Antibody variants against phosphoribosylglycinamide formyltransferase

Let us begin with a tyrosine. It sits on a loop of our target, phosphoribosylglycinamide formyltransferase from Microbacteriaceae, and both chains of our binder, an antibody Fv, reach toward it. Every structure and outcome here comes from computation, and none has been measured by experiment.

Here is the target: MDPWHPLVERVRAVCLELPEAVEVEAWGRPTFRAAKPIFVHVSASMERPLSIVLKTDPVEHLALVQDDRFFGPPYYDRDHWVGVDLDRPETDWALIAELIETSYRQVANRRQLTALDAMRPEHAGP

And here is the starting antibody: VH: EVQLVESGGGLVQPGGSLRLSCAASGFDFDDSSIHWVRQAPGKGLEWVAYINPSSSRTYYADSVKGRFTISADTSKNTAYLQMNSLRAEDTAVYYCARFEFDFDSEDVVRFYWGQGTLVTVSS VL: DIQMTQSPSSLSASVGDRVTITCRASQSFEIKVAWYQQKPGKAPKLLIYSDDKLESGVPSRFSGSRSGTDFTLTISSLQPEDFATYYCQQISLFDNFTFGQGTKVEIK

Structure prediction before any mutation:
Amino acid sequence: MDPWHPLVERVRAVCLELPEAVEVEAWGRPTFRAAKPIFVHVSASMERPLSIVLKTDPVEHLALVQDDRFFGPPYYDRDHWVGVDLDRPETDWALIAELIETSYRQVANRRQLTALDAMRPEHAGP
Amino acid sequence: EVQLVESGGGLVQPGGSLRLSCAASGFDFDDSSIHWVRQAPGKGLEWVAYINPSSSRTYYADSVKGRFTISADTSKNTAYLQMNSLRAEDTAVYYCARFEFDFDSEDVVRFYWGQGTLVTVSS
Amino acid sequence: DIQMTQSPSSLSASVGDRVTITCRASQSFEIKVAWYQQKPGKAPKLLIYSDDKLESGVPSRFSGSRSGTDFTLTISSLQPEDFATYYCQQISLFDNFTFGQGTKVEIK
């Protein structure tokens, strides 16, 4: 697996902009963590060599899993974790960035979320 | 204590069907993947199928795809292997196994095994 | 699928000998390896998990290690009860699990 493949580099750039985001190698692949909890895991299975696994918003999850861009990753397709195959001609990187941020929000603590909201004034809630 | 008890093995003719059961206890059934592994007489171990009970996702070895179906009943903490169109080469001891891993830690990656149930496919 | 090439397929050794069994993974892809002992008519017994973690109740003469794609089970001082077949198993979160073909250990 090439951890600096251009698609992986693009994911890395998005992930590392988030507060306290760090890259930690696990299972021979990049993971991106909000200090400790994982919010993105780079997947490199033989079937889907250029994919990521991330946690979806529970409210949106049912709609997302009906989309053929998403799949159930083996062994941890629970708690709204899904796989996204990045190696498709129709990959929408604005959507990928939004999904990464949503995954981060699912695992981040209050301080991290406050920092993220300060970076995204229009994204801040009520 | 993690326990896995297989049942449903027996003698069956080629082309027949059997349903194996794996009764599980000592762990949260919904948080574990359940696997079937078989061993033909005098041969090595062969992975057969997997289910994640919480998501109902399944996967099969090519040698059984289309003939075997794995399922789970979370209310009974039991996994099943439905084996159809059985062949002589399916003769084996079938083991149920629980896969345990911690997504955040590479130090907890292991299987717990049952005692096995024998399936014999013979005229 | 990741192939596990286990060697040797069989060996003979005396009580007290140091025994080494090796599995080589077919890819540079990061995996974890488990080691099992199996005696005739019995289920496989887990010895080592996550490359080098000793299972509870397993004697300390058993150990596991890795170097790149080479994984090793060592029995530091072979005992008569160690007559068995040993298997490695590779575990990858994204691919199928596979087993080595086994190593039969005979005690002379």

Numbering runs sequentially along each chain, and antibody residues are marked heavy-chain or light-chain. Our tyrosine is target Y75, surrounded at the start by heavy-chain H35, Y50 and F99 and light-chain F97. Nearby, target D77 meets polar side chains from CDR-H2, while target W27 touches both chains. We compare each mutant with the parent sequence, meaning the best design so far.

Mutant 1. The heavy-chain H35F mutant should bind the target less tightly than the parent sequence. This CDR-H1 histidine rests against target Y75. Phenylalanine is larger and cannot hydrogen-bond, which may matter, but the mutant's structure is too uncertain to tell us. We keep the histidine.

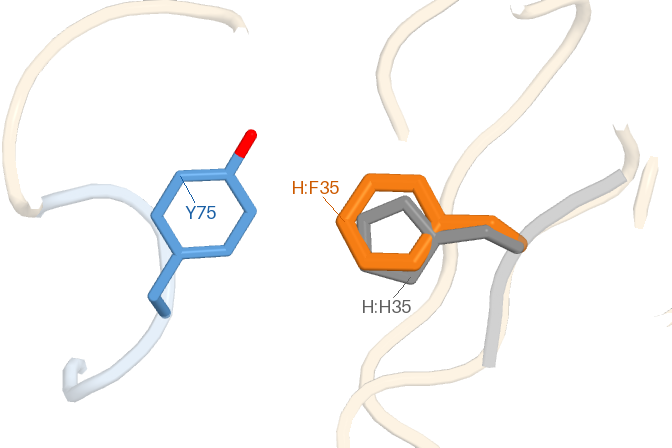
Heavy-chain H35F, laid onto the parent's pose beside target Y75, with the old side chain in gray, the new one in orange and the target in blue. Only one of the repeated predictions is pictured each time, with dashes for its possible hydrogen bonds; the text counts only contacts that most of the models share.

Mutant 2. For heavy-chain F103I with light-chain D95P, the predicted outcome is a large gain in binding. In CDR-H3, the phenylalanine touches target I38, H41, Y76 and W81, and the smaller isoleucine keeps Y76 and W81. In CDR-L3, the aspartate lies against target S45 and M46 and hydrogen-bonds to the M46 backbone, whereas proline meets target P74. Elsewhere, heavy-chain S33 reaches target Y75, and light-chain F94 trades target H41 and S45 for E47. Proline may stiffen its loop in a useful shape, but we cannot divide the credit here. Both substitutions enter the parent sequence.

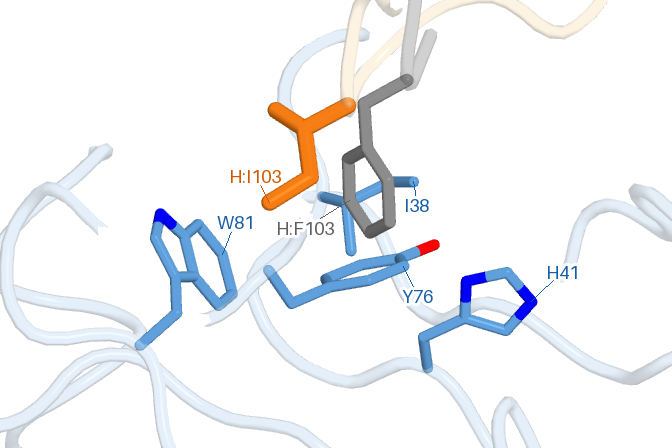
Heavy-chain F103I with target I38, H41, Y76 and W81.

Mutant 3. Heavy-chain F99L, in CDR-H3, is predicted to weaken binding. Leucine still touches target Y75, and the backbone of light-chain S92 even gains a hydrogen bond to that tyrosine. Presumably a flat aromatic ring fits against Y75 better than a branched side chain does. The phenylalanine stays.

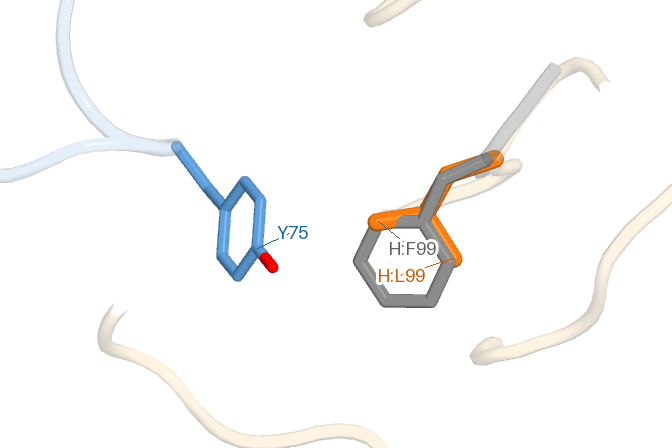
Heavy-chain F99L beside target Y75.

Mutant 4. Once heavy-chain F99D and light-chain P95G are introduced, the modelled interaction weakens greatly. Aspartate keeps contact with target Y75 and adds a hydrogen bond to it, while glycine only grazes target P74. Despite new light-chain contacts with target W27, hydrogen bonds disappear between heavy-chain N52 and target D77 and between heavy-chain E106 and the W27 backbone. Burying a charge and loosening a loop could both be costly. We take neither forward.

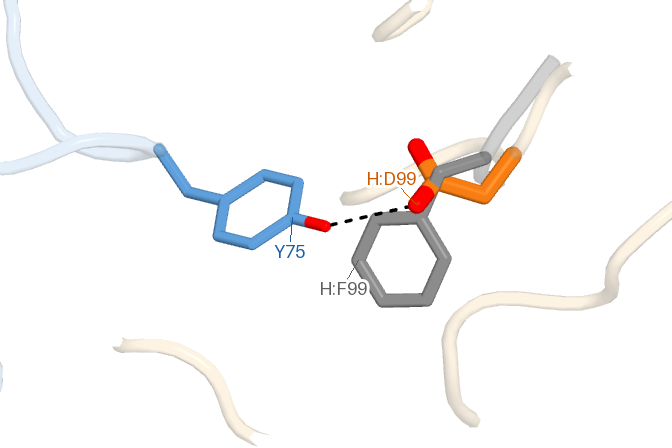
Heavy-chain F99D beside target Y75, with the old binder laid onto the new pose.

Mutant 5. The mutant carrying light-chain F94Y and F97H should bind more tightly than the parent sequence. Both sit in CDR-L3. Position 94 keeps target E47 and exchanges P74 for M46. At 97, histidine preserves the packing against target Y75 and adds a hydrogen bond, and heavy-chain H35 now bonds to Y75 too. Giving the tyrosine polar partners is a plausible benefit, although neither substitution is tested alone. The pair joins the parent sequence.

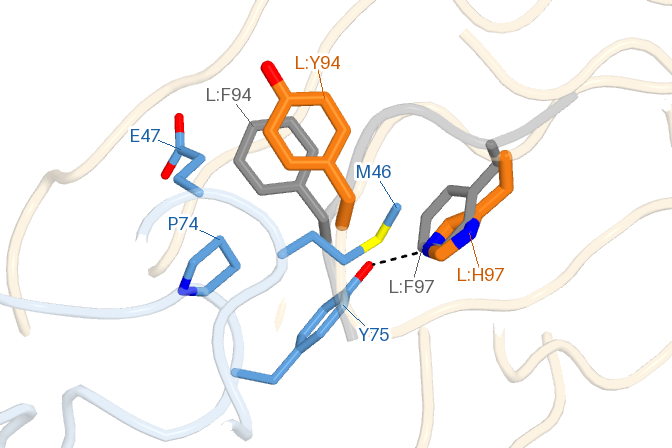
Light-chain F94Y and F97H with target M46, E47, P74 and Y75.

Mutant 6. For heavy-chain Y59F, the computed outcome is about a wash. This CDR-H2 residue loses its hydroxyl, and with it a hydrogen bond to target E47, but the ring remains against target P74. That bond seems to add little, perhaps because water can replace it. The parent sequence keeps its tyrosine.

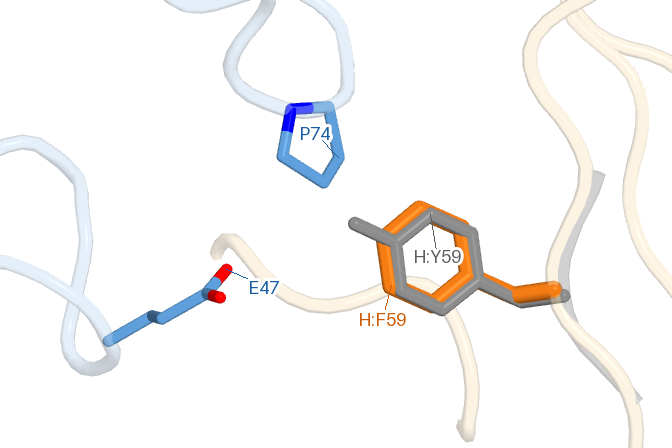
Heavy-chain Y59F with target E47 and P74.

Mutant 7. Back in CDR-H3, heavy-chain F99R is predicted to weaken binding severely. The phenylalanine lies against target Y75, but the arginine mutant cannot be placed reliably, so its contacts are unknown. A long, charged side chain probably suits this aromatic neighborhood poorly. We set it aside.

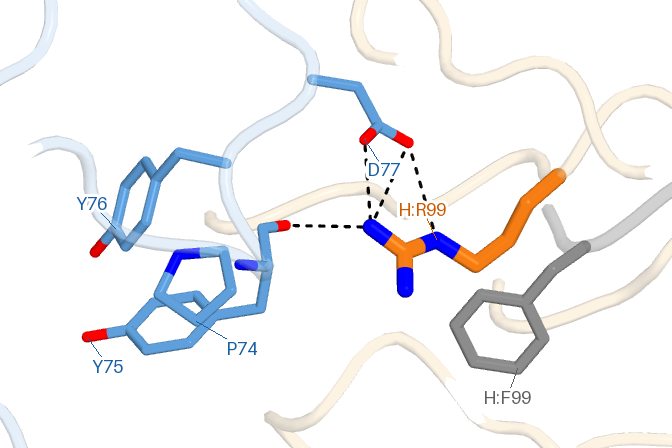
Heavy-chain F99R with target P74, Y75, Y76 and D77.

Mutant 8. With heavy-chain S33P introduced, the interaction is expected to persist essentially unaltered. Serine and proline both touch target Y75 from CDR-H1. A salt bridge between heavy-chain D31 and target R78 is lost, with no evident net cost. Proline appears tolerated, but we continue with serine.

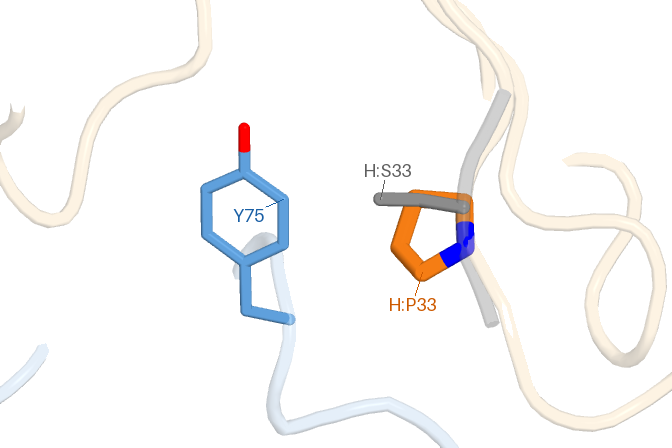
Heavy-chain S33P beside target Y75.

Mutant 9. The light-chain P95F mutant should bind far less tightly than the parent sequence. Where proline meets target P74, phenylalanine goes to M46, and the antibody shifts on the target. Heavy-chain H35 and Y50 lose their hydrogen bonds to target Y75, and heavy-chain N52 loses its bond to the target D77 backbone. We can infer that the compact proline helps seat both chains, and we retain it.

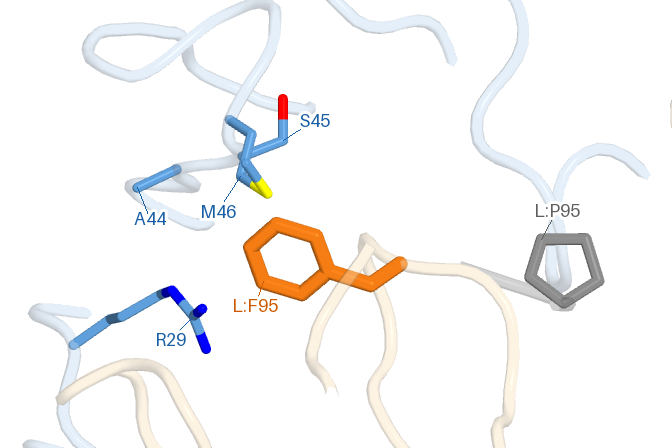
Light-chain P95F with target R29, A44, S45 and M46, the old binder laid onto the new pose.

Mutant 10. The predicted outcome for light-chain H97W is a large loss. Like histidine, tryptophan touches target Y75 and hydrogen-bonds to it, so look at the neighbors. Heavy-chain S33 loses contact with Y75, and heavy-chain H35 and Y50 lose their hydrogen bonds to it. The bigger ring apparently keeps its own contacts by crowding out others. Histidine remains.

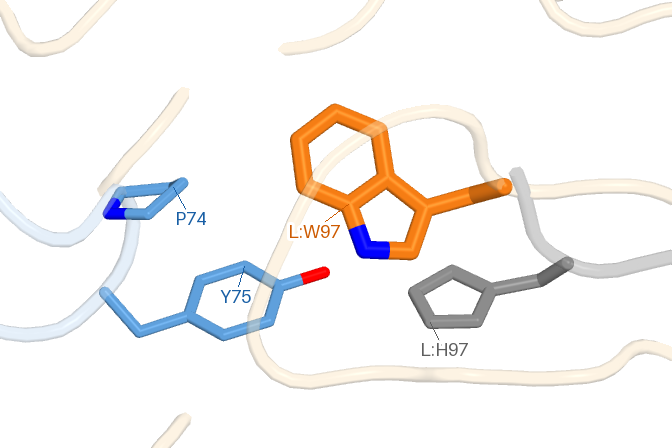
Light-chain H97W with target P74 and Y75.

Mutant 11. Heavy-chain S105E, in CDR-H3, is predicted to strengthen binding. Neither serine nor glutamate makes lasting contact with the target, so the contacts do not explain this result. An effect on loop shape or longer-range electrostatics is possible. The glutamate becomes part of the parent sequence.

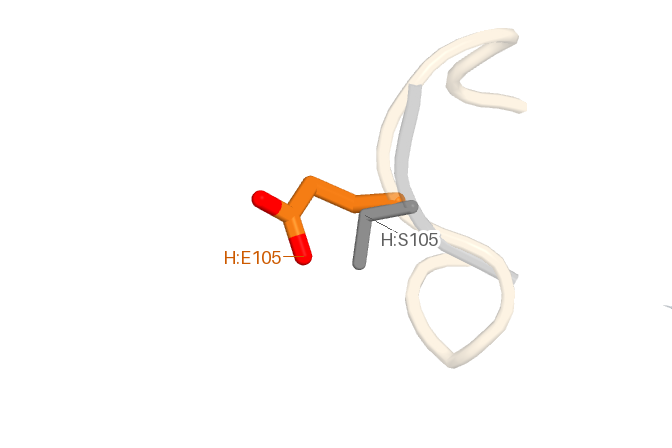
Heavy-chain S105E, with no target residue close enough to be drawn.

Mutant 12. Once light-chain L93Y is introduced, the modelled interaction weakens. This CDR-L3 leucine nestles among target W27, A44 and Y76. Tyrosine keeps those partners and adds R29, while heavy-chain Y59 loses its packing against target E47. The extra bulk may disturb the fit more than the added contact repays. We stay with leucine.

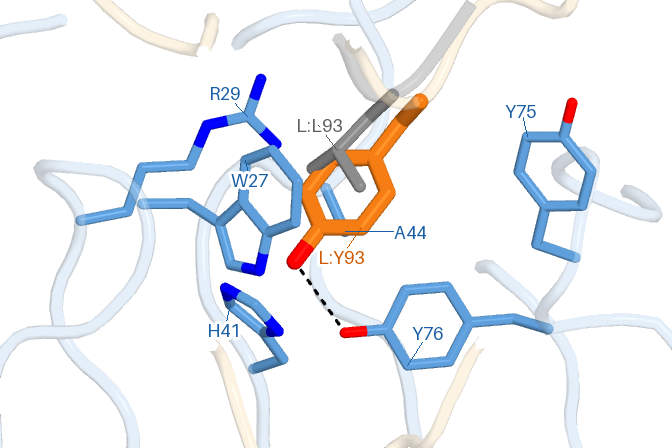
Light-chain L93Y among target W27, R29, H41, A44, Y75 and Y76.

Mutant 13. The mutant combining heavy-chain F101D and E106S should bind much less tightly than the parent sequence. In CDR-H3, the phenylalanine spans target W27, Y75 and Y76, and its backbone hydrogen-bonds to R78. Aspartate replaces all of that with a salt bridge to R78. Meanwhile, serine gives up the glutamate's contacts with target A26 and W27, including a hydrogen bond to the W27 backbone. Lost packing is a likely cause, though either substitution could be responsible. Neither is kept.

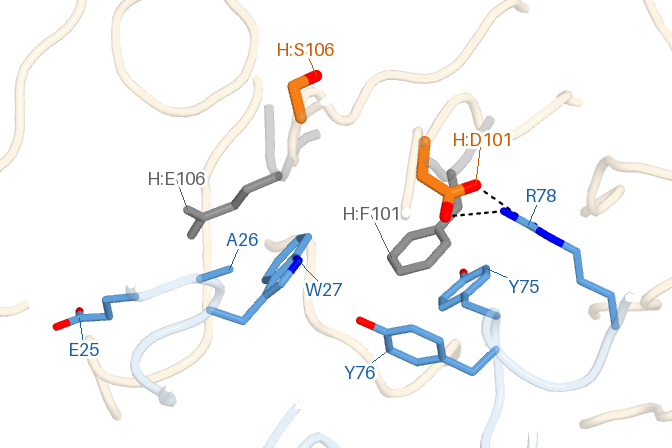
Heavy-chain F101D and E106S with target A26, W27, Y75, Y76 and R78.

Mutant 14. For heavy-chain D31V with heavy-chain F101Y, the computed outcome is a large loss. In CDR-H1, valine keeps the packing and backbone hydrogen bond with target R78. It removes a like charge near target D79, but also the salt bridge to R78. At 101, tyrosine still touches target Y75 and bonds to its backbone, yet lets go of W27, Y76 and R78. Since mutant 8 loses the same salt bridge with little effect, suspicion leans toward the tyrosine, but this pair cannot settle it. The parent sequence stands.

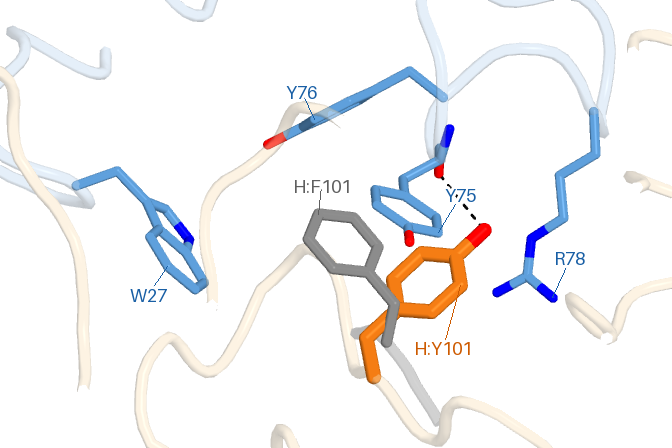
Heavy-chain F101Y with target W27, Y75, Y76 and R78.

The best design overall is therefore mutant 11, predicted to bind far better than the start, with a confidently modelled interface. It carries heavy-chain F103I and S105E and light-chain F94Y, D95P and F97H.

Here is its sequence: VH: EVQLVESGGGLVQPGGSLRLSCAASGFDFDDSSIHWVRQAPGKGLEWVAYINPSSSRTYYADSVKGRFTISADTSKNTAYLQMNSLRAEDTAVYYCARFEFDIDEEDVVRFYWGQGTLVTVSS VL: DIQMTQSPSSLSASVGDRVTITCRASQSFEIKVAWYQQKPGKAPKLLIYSDDKLESGVPSRFSGSRSGTDFTLTISSLQPEDFATYYCQQISLYPNHTFGQGTKVEIK

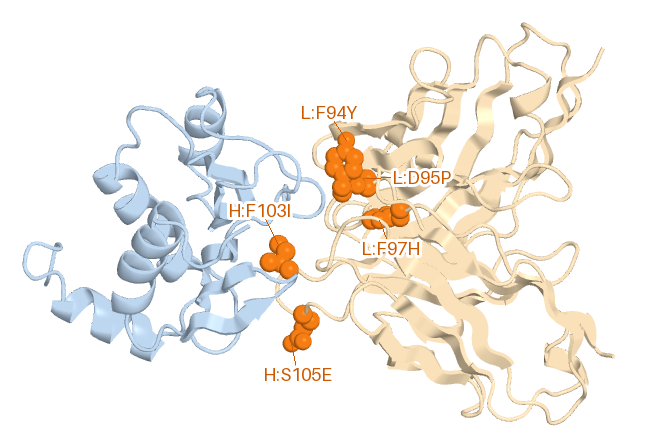
The whole final complex, with the target in pale blue, the binder in pale orange and the side chains that differ from the start as orange spheres.

So what does this target want? The predictions favor a closely fitted pocket around target Y75, with phenylalanine at heavy-chain 99 for packing and histidines at heavy-chain 35 and light-chain 97 for hydrogen bonds. They favor nonpolar side chains spanning target W27 and Y76, namely phenylalanine at heavy-chain 101 and leucine at light-chain 93, and a proline at light-chain 95 against target P74. Isoleucine at heavy-chain 103 and tyrosine at light-chain 94 are supported only as members of pairs, whereas glutamate at heavy-chain 105 is favored on its own.

Around that core, the best model has polar partners: heavy-chain N52, S55 and R57 for target D77, heavy-chain D31 for target R78, and heavy-chain E106 for the target W27 backbone. There is some latitude at heavy-chain 33 and 59. The predictions argue against extra bulk at heavy-chain 35 and light-chain 93, 95 and 97, and against trading the rings beside Y75 for charges. Above all, they favor preserving the fit around that tyrosine over adding a contact at its expense.